The target is a bacterial SCP orthologue domain-containing protein.

Target sequence: MARRRITHQDGRAAVQAWTAGHTDRGSIATAVRYLLEELSDRVPGGAVEVRVPPFGVTQCMTGVAHCRGTPPNVVELSPTAWLEVATGASSWEQAQREGRISSSGTRADLSPVLPL

Starting minibinder sequence: GPKEALIAALENAVEPEINRANLAYFATLRFKELVELLKEVSDDSSEIKYIEETHEEGPVDPEGIFHLAAGIIKEAGYEKILKVLR

Structure prediction before any mutation:
């Protein structure tokens, strides 16, 4: 489980800036990382790895017998796609239909825990 | 070996081959060596610092870090890593 590095004040400010249309790289990186930390806090575990290159990576959800004999569970999204599904600006299902989510493994589905 | 395979993949500019070769080569490096490679390829210290902090804290597996590193290299441009490897 990743240690929290971004305060709620800083993280929420970065998410608000992105929502308002500010696209500077630093705010995007902070927003991406903050929301990945929120995910790990809400659903801690190592069953699913979520990658948002180049800005961040985390793990979440408990791993149990279901993971035996199956490929690792991985979700990869662009920064924009991650920010949209994590804030609720787009649904997980919509992003999936649009081909914006790369996933591998039977548990690579964040829809039950999104938006954050 | 893995270094030469990465050079060949980069010269052929075939994205799936480059992705596999990156991961295979990165796996041969100590973490400090990976960071040194990234610093030679990219001027973006923020993303490299994030990788250092993420590695220090665990528990993210090394492959997750390798995917962030591959993203940094791709964003910097493959000619830069070729210069470093040759």
């Amino acid at each position: 489980m990743a240690r929290r590095r971004i305060t709620h004040q800083d993280g929420r400010a970065a998410v608000q800036a992105w929502t308002a249309g500010h696209t500077d790289r630093g705010s995007i990186a902070t927003a991406v990382r903050y929301l990945l930390e929120e995910l790990s806090d809400r659903v801690p575990g190592g069953a699913v790895e979520v990658r948002v290159p180049p800005f961040g990576v985390t793990q979440c959800m408990t791993g149990v017998a279901h993971c035996r004999g199956t490929p690792p569970n991985v979700v990869e999204l662009s920064p924009t796609a991650w920010l949209e599904v994590a804030t609720g600006a787009s649904s997980w299902e919509q992003a999936q239909r649009e081909g914006r989510i790369s996933s591998s493994g039977t548990r690579a589905d964040l829809s039950p825990v999104l938006p954050l | 070996g893995p270094k030469e395979a990465l050079i060949a993949a980069l010269e052929n500019a075939v994205e799936p081959e480059i992705n596999r070769a990156n991961l295979a080569y990165f796996a041969t490096l100590r973490f400090k060596e990976l960071v040194e490679l990234l610093k030679e390829v990219s001027d973006d210290s923020s993303e490299i610092k994030y990788i250092e902090e993420t590695h220090e804290e665990g528990p993210v597996d090394p492959e997750g870090i390798f995917h962030l590193a591959a993203g940094i290299i791709k964003e910097a441009g493959y000619e830069k890593i070729l210069k470093v490897l040759r």

All structures and changes in binding described here are computed predictions, not measurements.

## Mutant 1: L68->S

Binder L68, in helix 5, rests against target P53, P54, G56 and V57. What does L68->S do?

Result: The mutant ranks far lower than its parent, the starting design, and cannot be placed reliably on the target. Serine is probably too small and polar to cover this nonpolar patch.

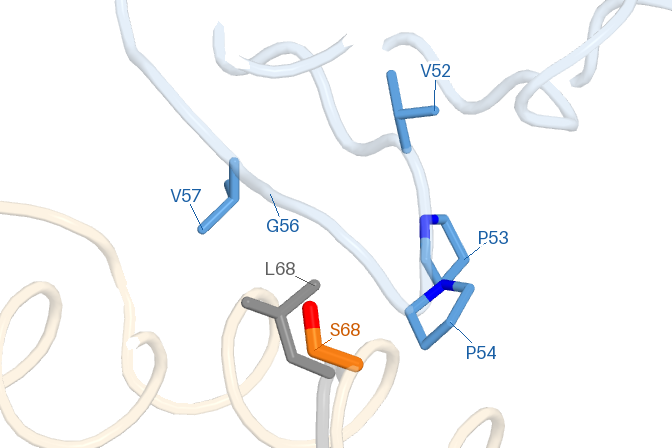
L68->S, with the old side chain in gray, the new one in orange, and target V52, P53, P54, G56 and V57 in blue. The close-ups each come from a single predicted structure, whose polar contacts are dashed; the text counts only contacts that most of the models share.

## Mutant 2: P59->M, V60->T, G64->Y

In a binder loop, P59 grazes target M1, A2 and Q59, and V60 leans on target V57. Binder G64, in helix 5, skims target E49, R51 and V57. How do P59->M, V60->T and G64->Y fare together?

Result: They are predicted to be very damaging, and the modelled complex is uncertain. Tyrosine may not fit where glycine sits, though no mutation is tested alone.

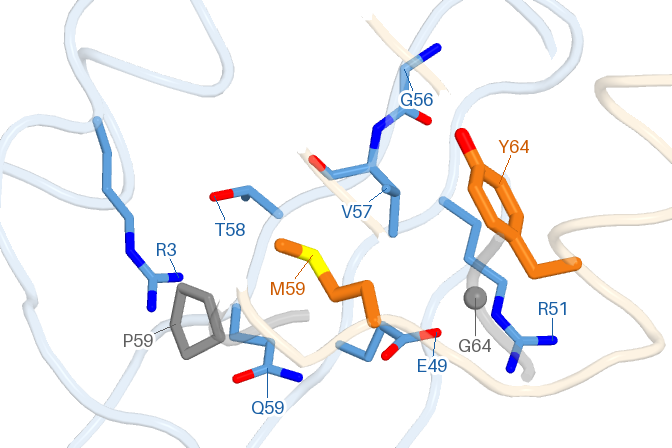
G64->Y and P59->M near target E49, R51, V57 and Q59.

## Mutant 3: E47->D, Y50->T, P59->D

In binder helix 4, E47 forms salt bridges with target R25 and R33 and touches F55. Binder Y50 lies against target R5, R33, F55 and G56 and hydrogen-bonds to the V57 backbone. What follows from E47->D and Y50->T, plus P59->D at the interface's edge?

Result: This mutant comes out far behind in the prediction, with no dependable placement. The shorter helix 4 side chains may fall short of their partners.

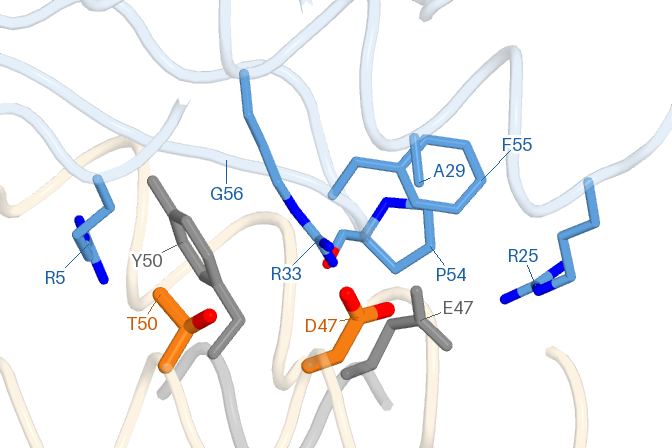
Y50->T and E47->D overlaid on the parent's pose, near target R5, R25, R33 and F55.

## Mutant 4: S46->Y, Y50->H, L68->H

Binder S46, in helix 4, only brushes target R33, while binder Y50 and L68 cover the target's P53 to V57 stretch. What happens with S46->Y, Y50->H and L68->H?

Result: The trio is predicted to impair binding severely, leaving no trustworthy contacts to inspect. Histidine may lack both tyrosine's reach and leucine's nonpolar surface.

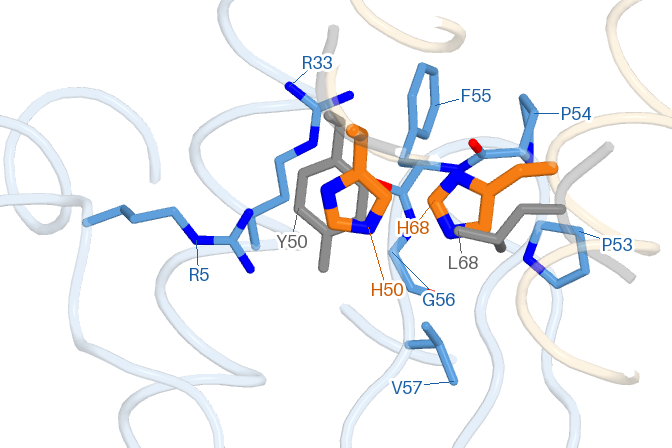
Y50->H and L68->H on the parent's pose, beside target R5, R33 and P53 to V57.

## Mutant 5: S45->A, E47->L, E75->M

Binder S45, in helix 4, has no lasting target contact. Binder E47 pairs with target R25 and R33, and E75 in binder helix 5 also pairs with R25. Where do S45->A, E47->L and E75->M leave the design?

Result: It ranks much lower, and its position on the target is unresolved. Removing acids that face arginines is a plausible cause.

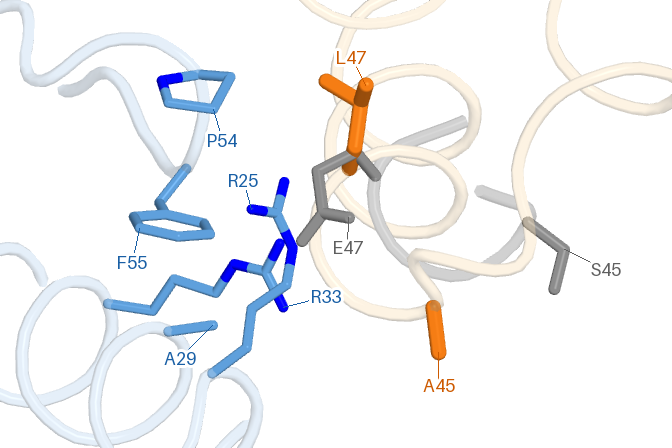
E47->L and S45->A on the parent's pose, with target R25, R33 and F55.

## Mutant 6: G71->F

Binder G71, in helix 5, makes only glancing contact with target P54. What is the effect of G71->F?

Result: The mutation is predicted to be highly damaging, and no reliable complex emerges. The helix may pass too close to the target to admit a ring.

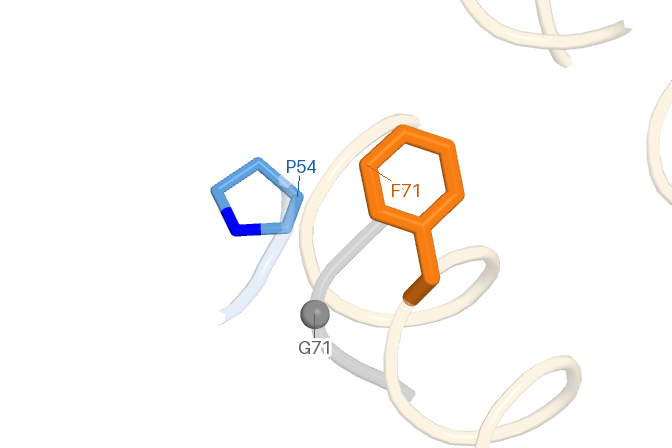
G71->F on the parent's pose, next to target P54.

## Mutant 7: L68->W

Binder L68 covers target P53, P54, G56 and V57. How does the larger side chain of L68->W compare?

Result: Tryptophan falls far behind in the prediction, without a settled pose. Since serine also ranks far lower, the site probably selects for size and shape as well as nonpolar character.

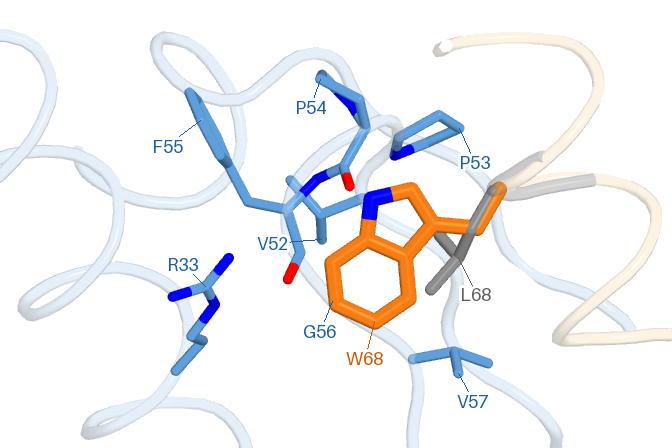
L68->W on the parent's pose, among target R33 and V52 to V57.

## Mutant 8: D44->M, Y50->Q, L68->Y

Binder loop residue D44 forms a salt bridge with target R25, and binder Y50 and L68 both meet target G56 and V57. What do D44->M, Y50->Q and L68->Y do?

Result: Predicted binding is greatly impaired, and the arrangement of the chains is uncertain. Lost charge pairing and disturbed packing could both contribute.

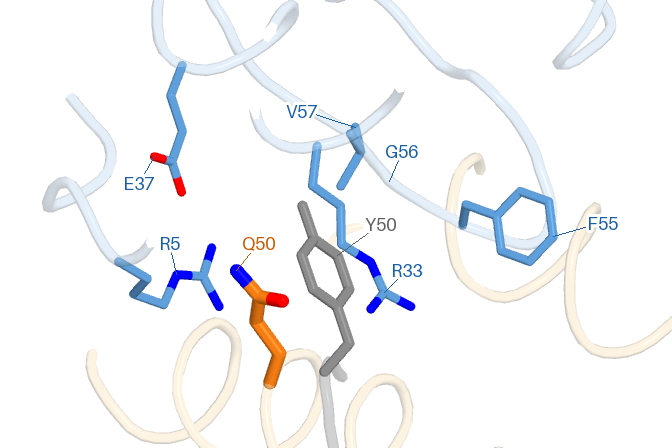
Y50->Q on the parent's pose, near target R5, R33, F55 and V57.

## Mutant 9: L68->F

The branched side chain of binder L68 sits against target P53, P54, G56 and V57. How does L68->F rank?

Result: It ranks far lower, with no credible placement, so the starting design is still the parent. Phenylalanine is also hydrophobic, which suggests that its bulk or flat shape is the problem.

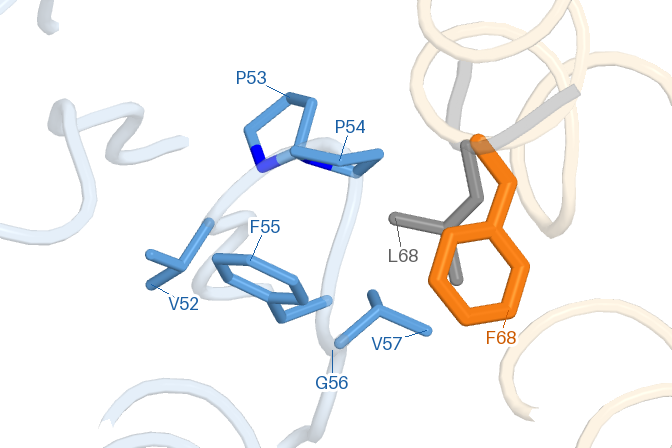
L68->F on the parent's pose, beside target V52 to V57.

## Mutant 10: D61->S

Binder loop residue D61 lightly contacts target E49 and Q59. What comes of D61->S?

Result: The mutation is predicted to improve binding greatly, and this mutant becomes the parent. S61 hydrogen-bonds to target E49 and R51, adds a backbone hydrogen bond to E49, and touches target P71. Binder E63 gains a salt bridge with target R51 and binder H67 a hydrogen bond to target E76, although binder E47 loses its bridge to target R33. Serine likely replaces repulsion between acids with hydrogen bonding.

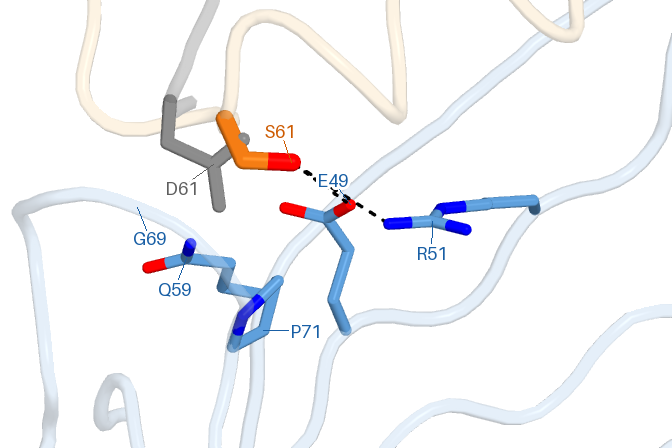
D61->S with target E49, R51, Q59 and P71.

## Mutant 11: Y50->L

Binder Y50 contacts target R5, R33, F55 and G56 and bonds to the V57 backbone. What does Y50->L do to the new parent?

Result: The mutant comes out far behind in the prediction. Leucine only grazes target R33, F55 and G56, and the backbone bond is gone. Binder T54 loses its hydrogen bond to target R5, while binder S46 gains one to target R33. A nonpolar side chain alone apparently cannot replace tyrosine's ring and hydroxyl.

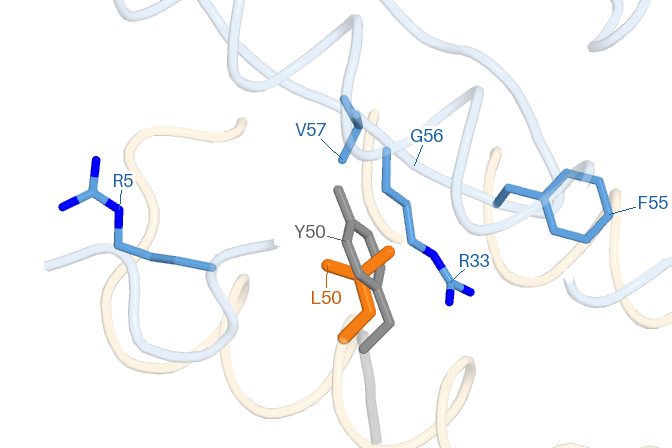
Y50->L among target R5, R33, F55, G56 and V57.

## Mutant 12: H67->N

Binder H67, in helix 5, lies against target R51 and hydrogen-bonds to both it and target E76. How does H67->N fare?

Result: It is predicted to be tolerated, ranking about level with the parent, and is not carried forward. Asparagine keeps the bond to E76 and touches target R51 and P53, which may offset the lost hydrogen bond to R51.

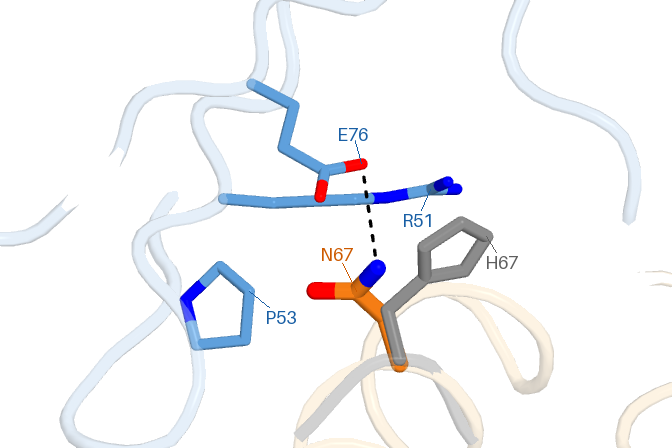
H67->N with target R51, P53 and E76.

## Mutant 13: Y50->E, P59->Q, I72->L

Binder Y50 spans target R5, R33 and F55 to V57. Binder P59 now touches target Q59 and shares a backbone hydrogen bond with it, while I72 in binder helix 5 skims target P54. What do Y50->E, P59->Q and I72->L bring?

Result: The set is predicted to be strongly damaging. Binder E50 and E47 form salt bridges with target R33, but tyrosine's other contacts vanish, as does the bond from binder T54 to target R5. Binder Q59 keeps the backbone bond, and L72 stays peripheral. The added charge pairing seems a poor trade for tyrosine.

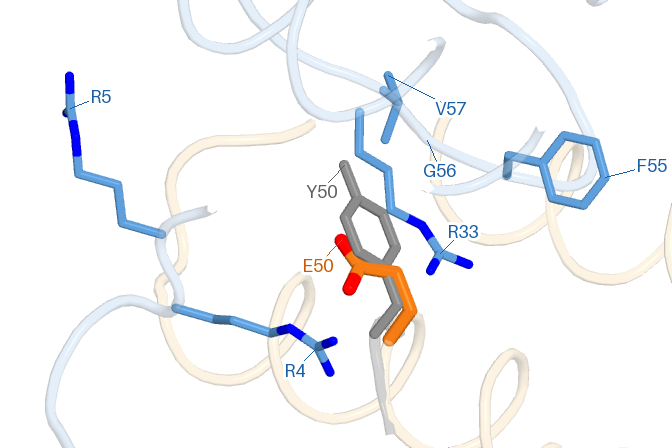
Y50->E near target R5, R33, F55 and V57.

## Mutant 14: P59->S

Binder P59 has packing and backbone contacts with target Q59. What happens with P59->S alone?

Result: The mutant ranks higher and becomes the parent, keeping S61. Binder S59 trades target Q59 for contact with target A2, and binder E57 gains a hydrogen bond to the backbone of target R3. Removing proline's constraint may let the loop settle toward the target's N-terminus.

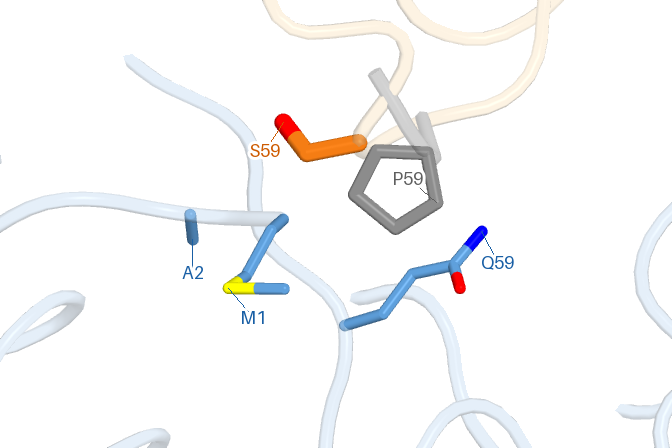
P59->S with target M1, A2 and Q59.

## Mutant 15: V60->N, E63->Y, E75->V

Binder V60 rests on target V57 and T58. In binder helix 5, E63 forms a salt bridge with target R51, while E75 pairs with target R25 and touches P54. How do V60->N, E63->Y and E75->V compare?

Result: They are predicted to impair binding sharply. N60 and V75 make only faint contacts, Y63 shifts to target G69, T70 and P71, and the binder's recent contacts with target A2 and R3 disappear. Lost nonpolar packing and lost salt bridges may share the blame.

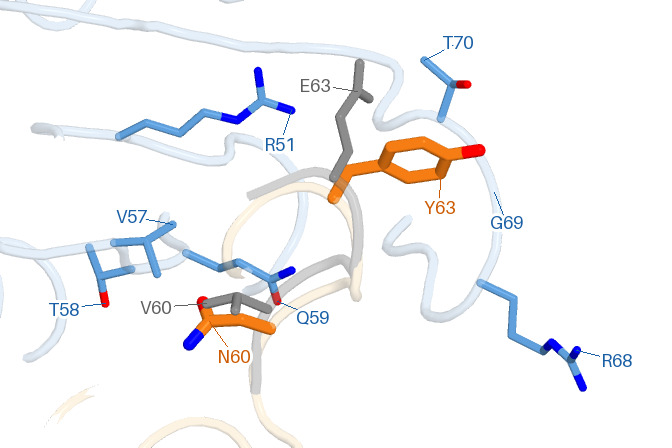
E63->Y and V60->N near target R51, V57, T58, G69 and T70.

## Mutant 16: Y50->Q

Binder Y50 still meets target R5, R33, F55, G56 and the V57 backbone. What does Y50->Q do by itself?

Result: It ranks far lower than the parent. Of those partners, glutamine retains only R33, and neighboring contacts go too, including binder E47 with target F55 and binder T54 with target R5. Taken with leucine, this suggests that the site needs both a broad ring and a polar tip.

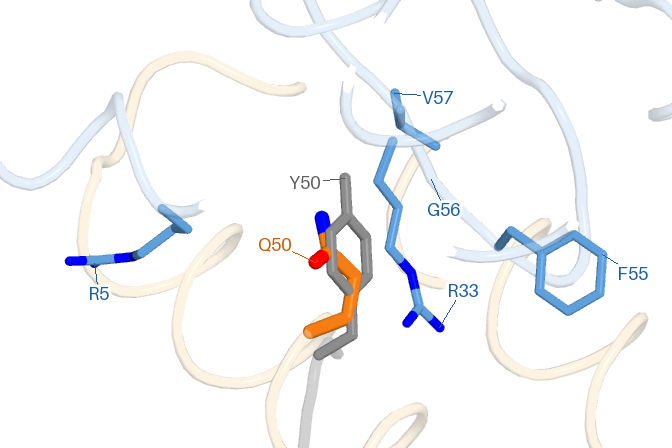
Y50->Q among target R5, R33, F55, G56 and V57.

## Mutant 17: V14->P, S46->D, E63->Q

Binder loop residue V14 makes no consistent target contact, S46 brushes target R33, and binder E63 pairs with target R51. What is the outcome of V14->P, S46->D and E63->Q?

Result: The combination is predicted to be advantageous, and all three mutations pass into the parent. D46 forms a salt bridge with target R33, Q63 only skims target R51 and T70, and binder P14 has no regular target partner. The new bridge may outweigh the lost one, but no mutation can be credited separately.

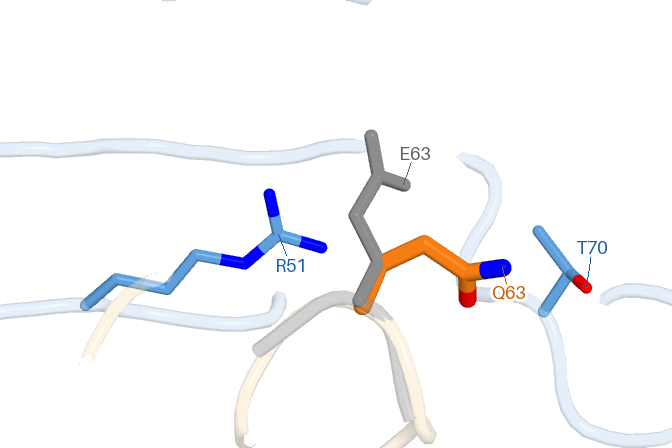
E63->Q with target R51 and T70.

## Mutant 18: E47->R, E53->S, L68->F

Binder E47 pairs with target R25 and touches P54 and F55. E53, also in binder helix 4, pairs with target R5, and binder L68 covers the patch around target P54. What follows from E47->R, E53->S and L68->F?

Result: The mutant lands far behind in the prediction. R47 puts positive charge near target R25, and binder S53 offers target R5 only a hydrogen bond. Binder F68 gains target F55 but loses P53 and V57, while binder Y50 loses F55. Repulsion and displaced packing probably both contribute.

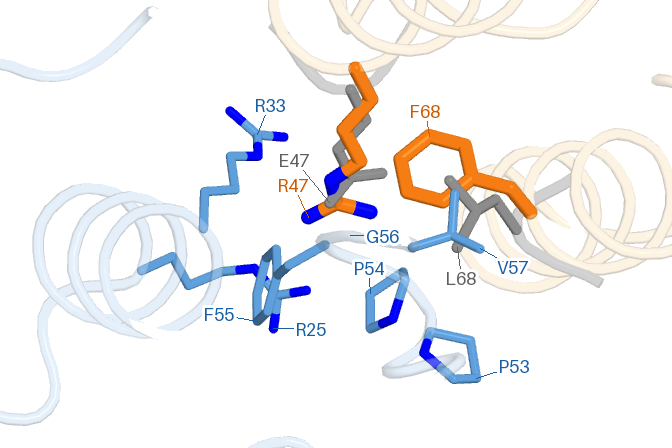
L68->F and E47->R near target R25, R33 and P53 to V57.

## Mutant 19: D46->E, E47->R, E75->A

Binder D46 pairs with target R33, and binder E47 and E75 both pair with target R25. How do D46->E, E47->R and E75->A fare?

Result: The mutant ranks lower, and the parent stays. E46 preserves its salt bridge, but A75 loses touch with the target. R47 still meets target P54 and F55 while bringing like charge near R25. Poorer charge matching around R25 is the likely cause.

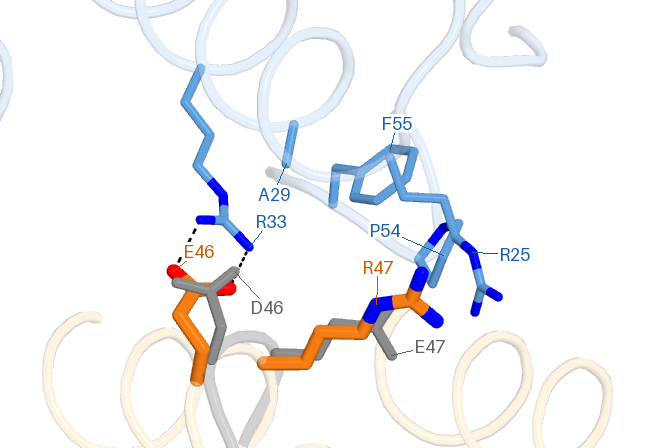
E47->R and D46->E with target R25, R33, P54 and F55.

## What the predictions favor

The best design overall is mutant 17, which ranks far higher than the start and carries V14->P, S46->D, P59->S, D61->S and E63->Q.

Final sequence: GPKEALIAALENAPEPEINRANLAYFATLRFKELVELLKEVSDDSDEIKYIEETHEEGSVSPQGIFHLAAGIIKEAGYEKILKVLR

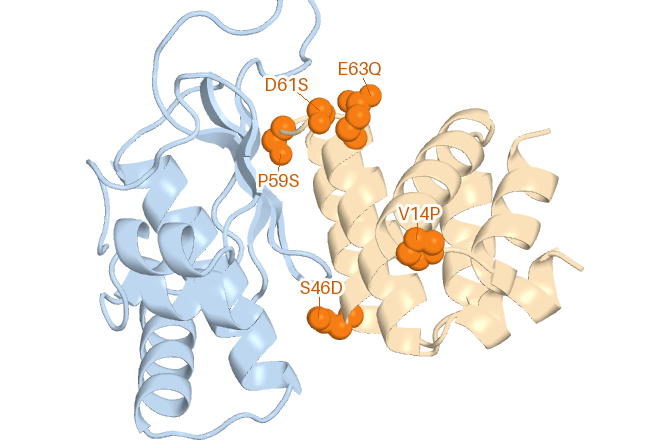
The final complex, with the target in pale blue, the binder in pale orange, and side chains that differ from the start as orange spheres.

The predictions favor a closely fitted core over target P53 to T58. Binder position 50 prefers tyrosine, which combines broad packing with a hydrogen bond to the target V57 backbone. Position 68 prefers leucine over serine or aromatic rings, and position 71 prefers glycine over phenylalanine. Binder V60 extends this core, although its contribution is not isolated.

Around the core, the favored design presents acids to target arginines: binder D44, E47 and E75 to R25, binder D46 to R33, and binder E53 and E57 to R5. Support for these comes from modelled contacts and combined mutations. In the binder loop, single mutations favor serine at 59 and especially at 61, where a small, neutral side chain can hydrogen-bond beside target E49 and R51. Binder position 67 accepts histidine or asparagine.

The predictions argue against replacing binder Y50 or L68, adding bulk at 71, placing an acid beside target E49, or swapping the acids around target R25 for nonpolar or positive side chains.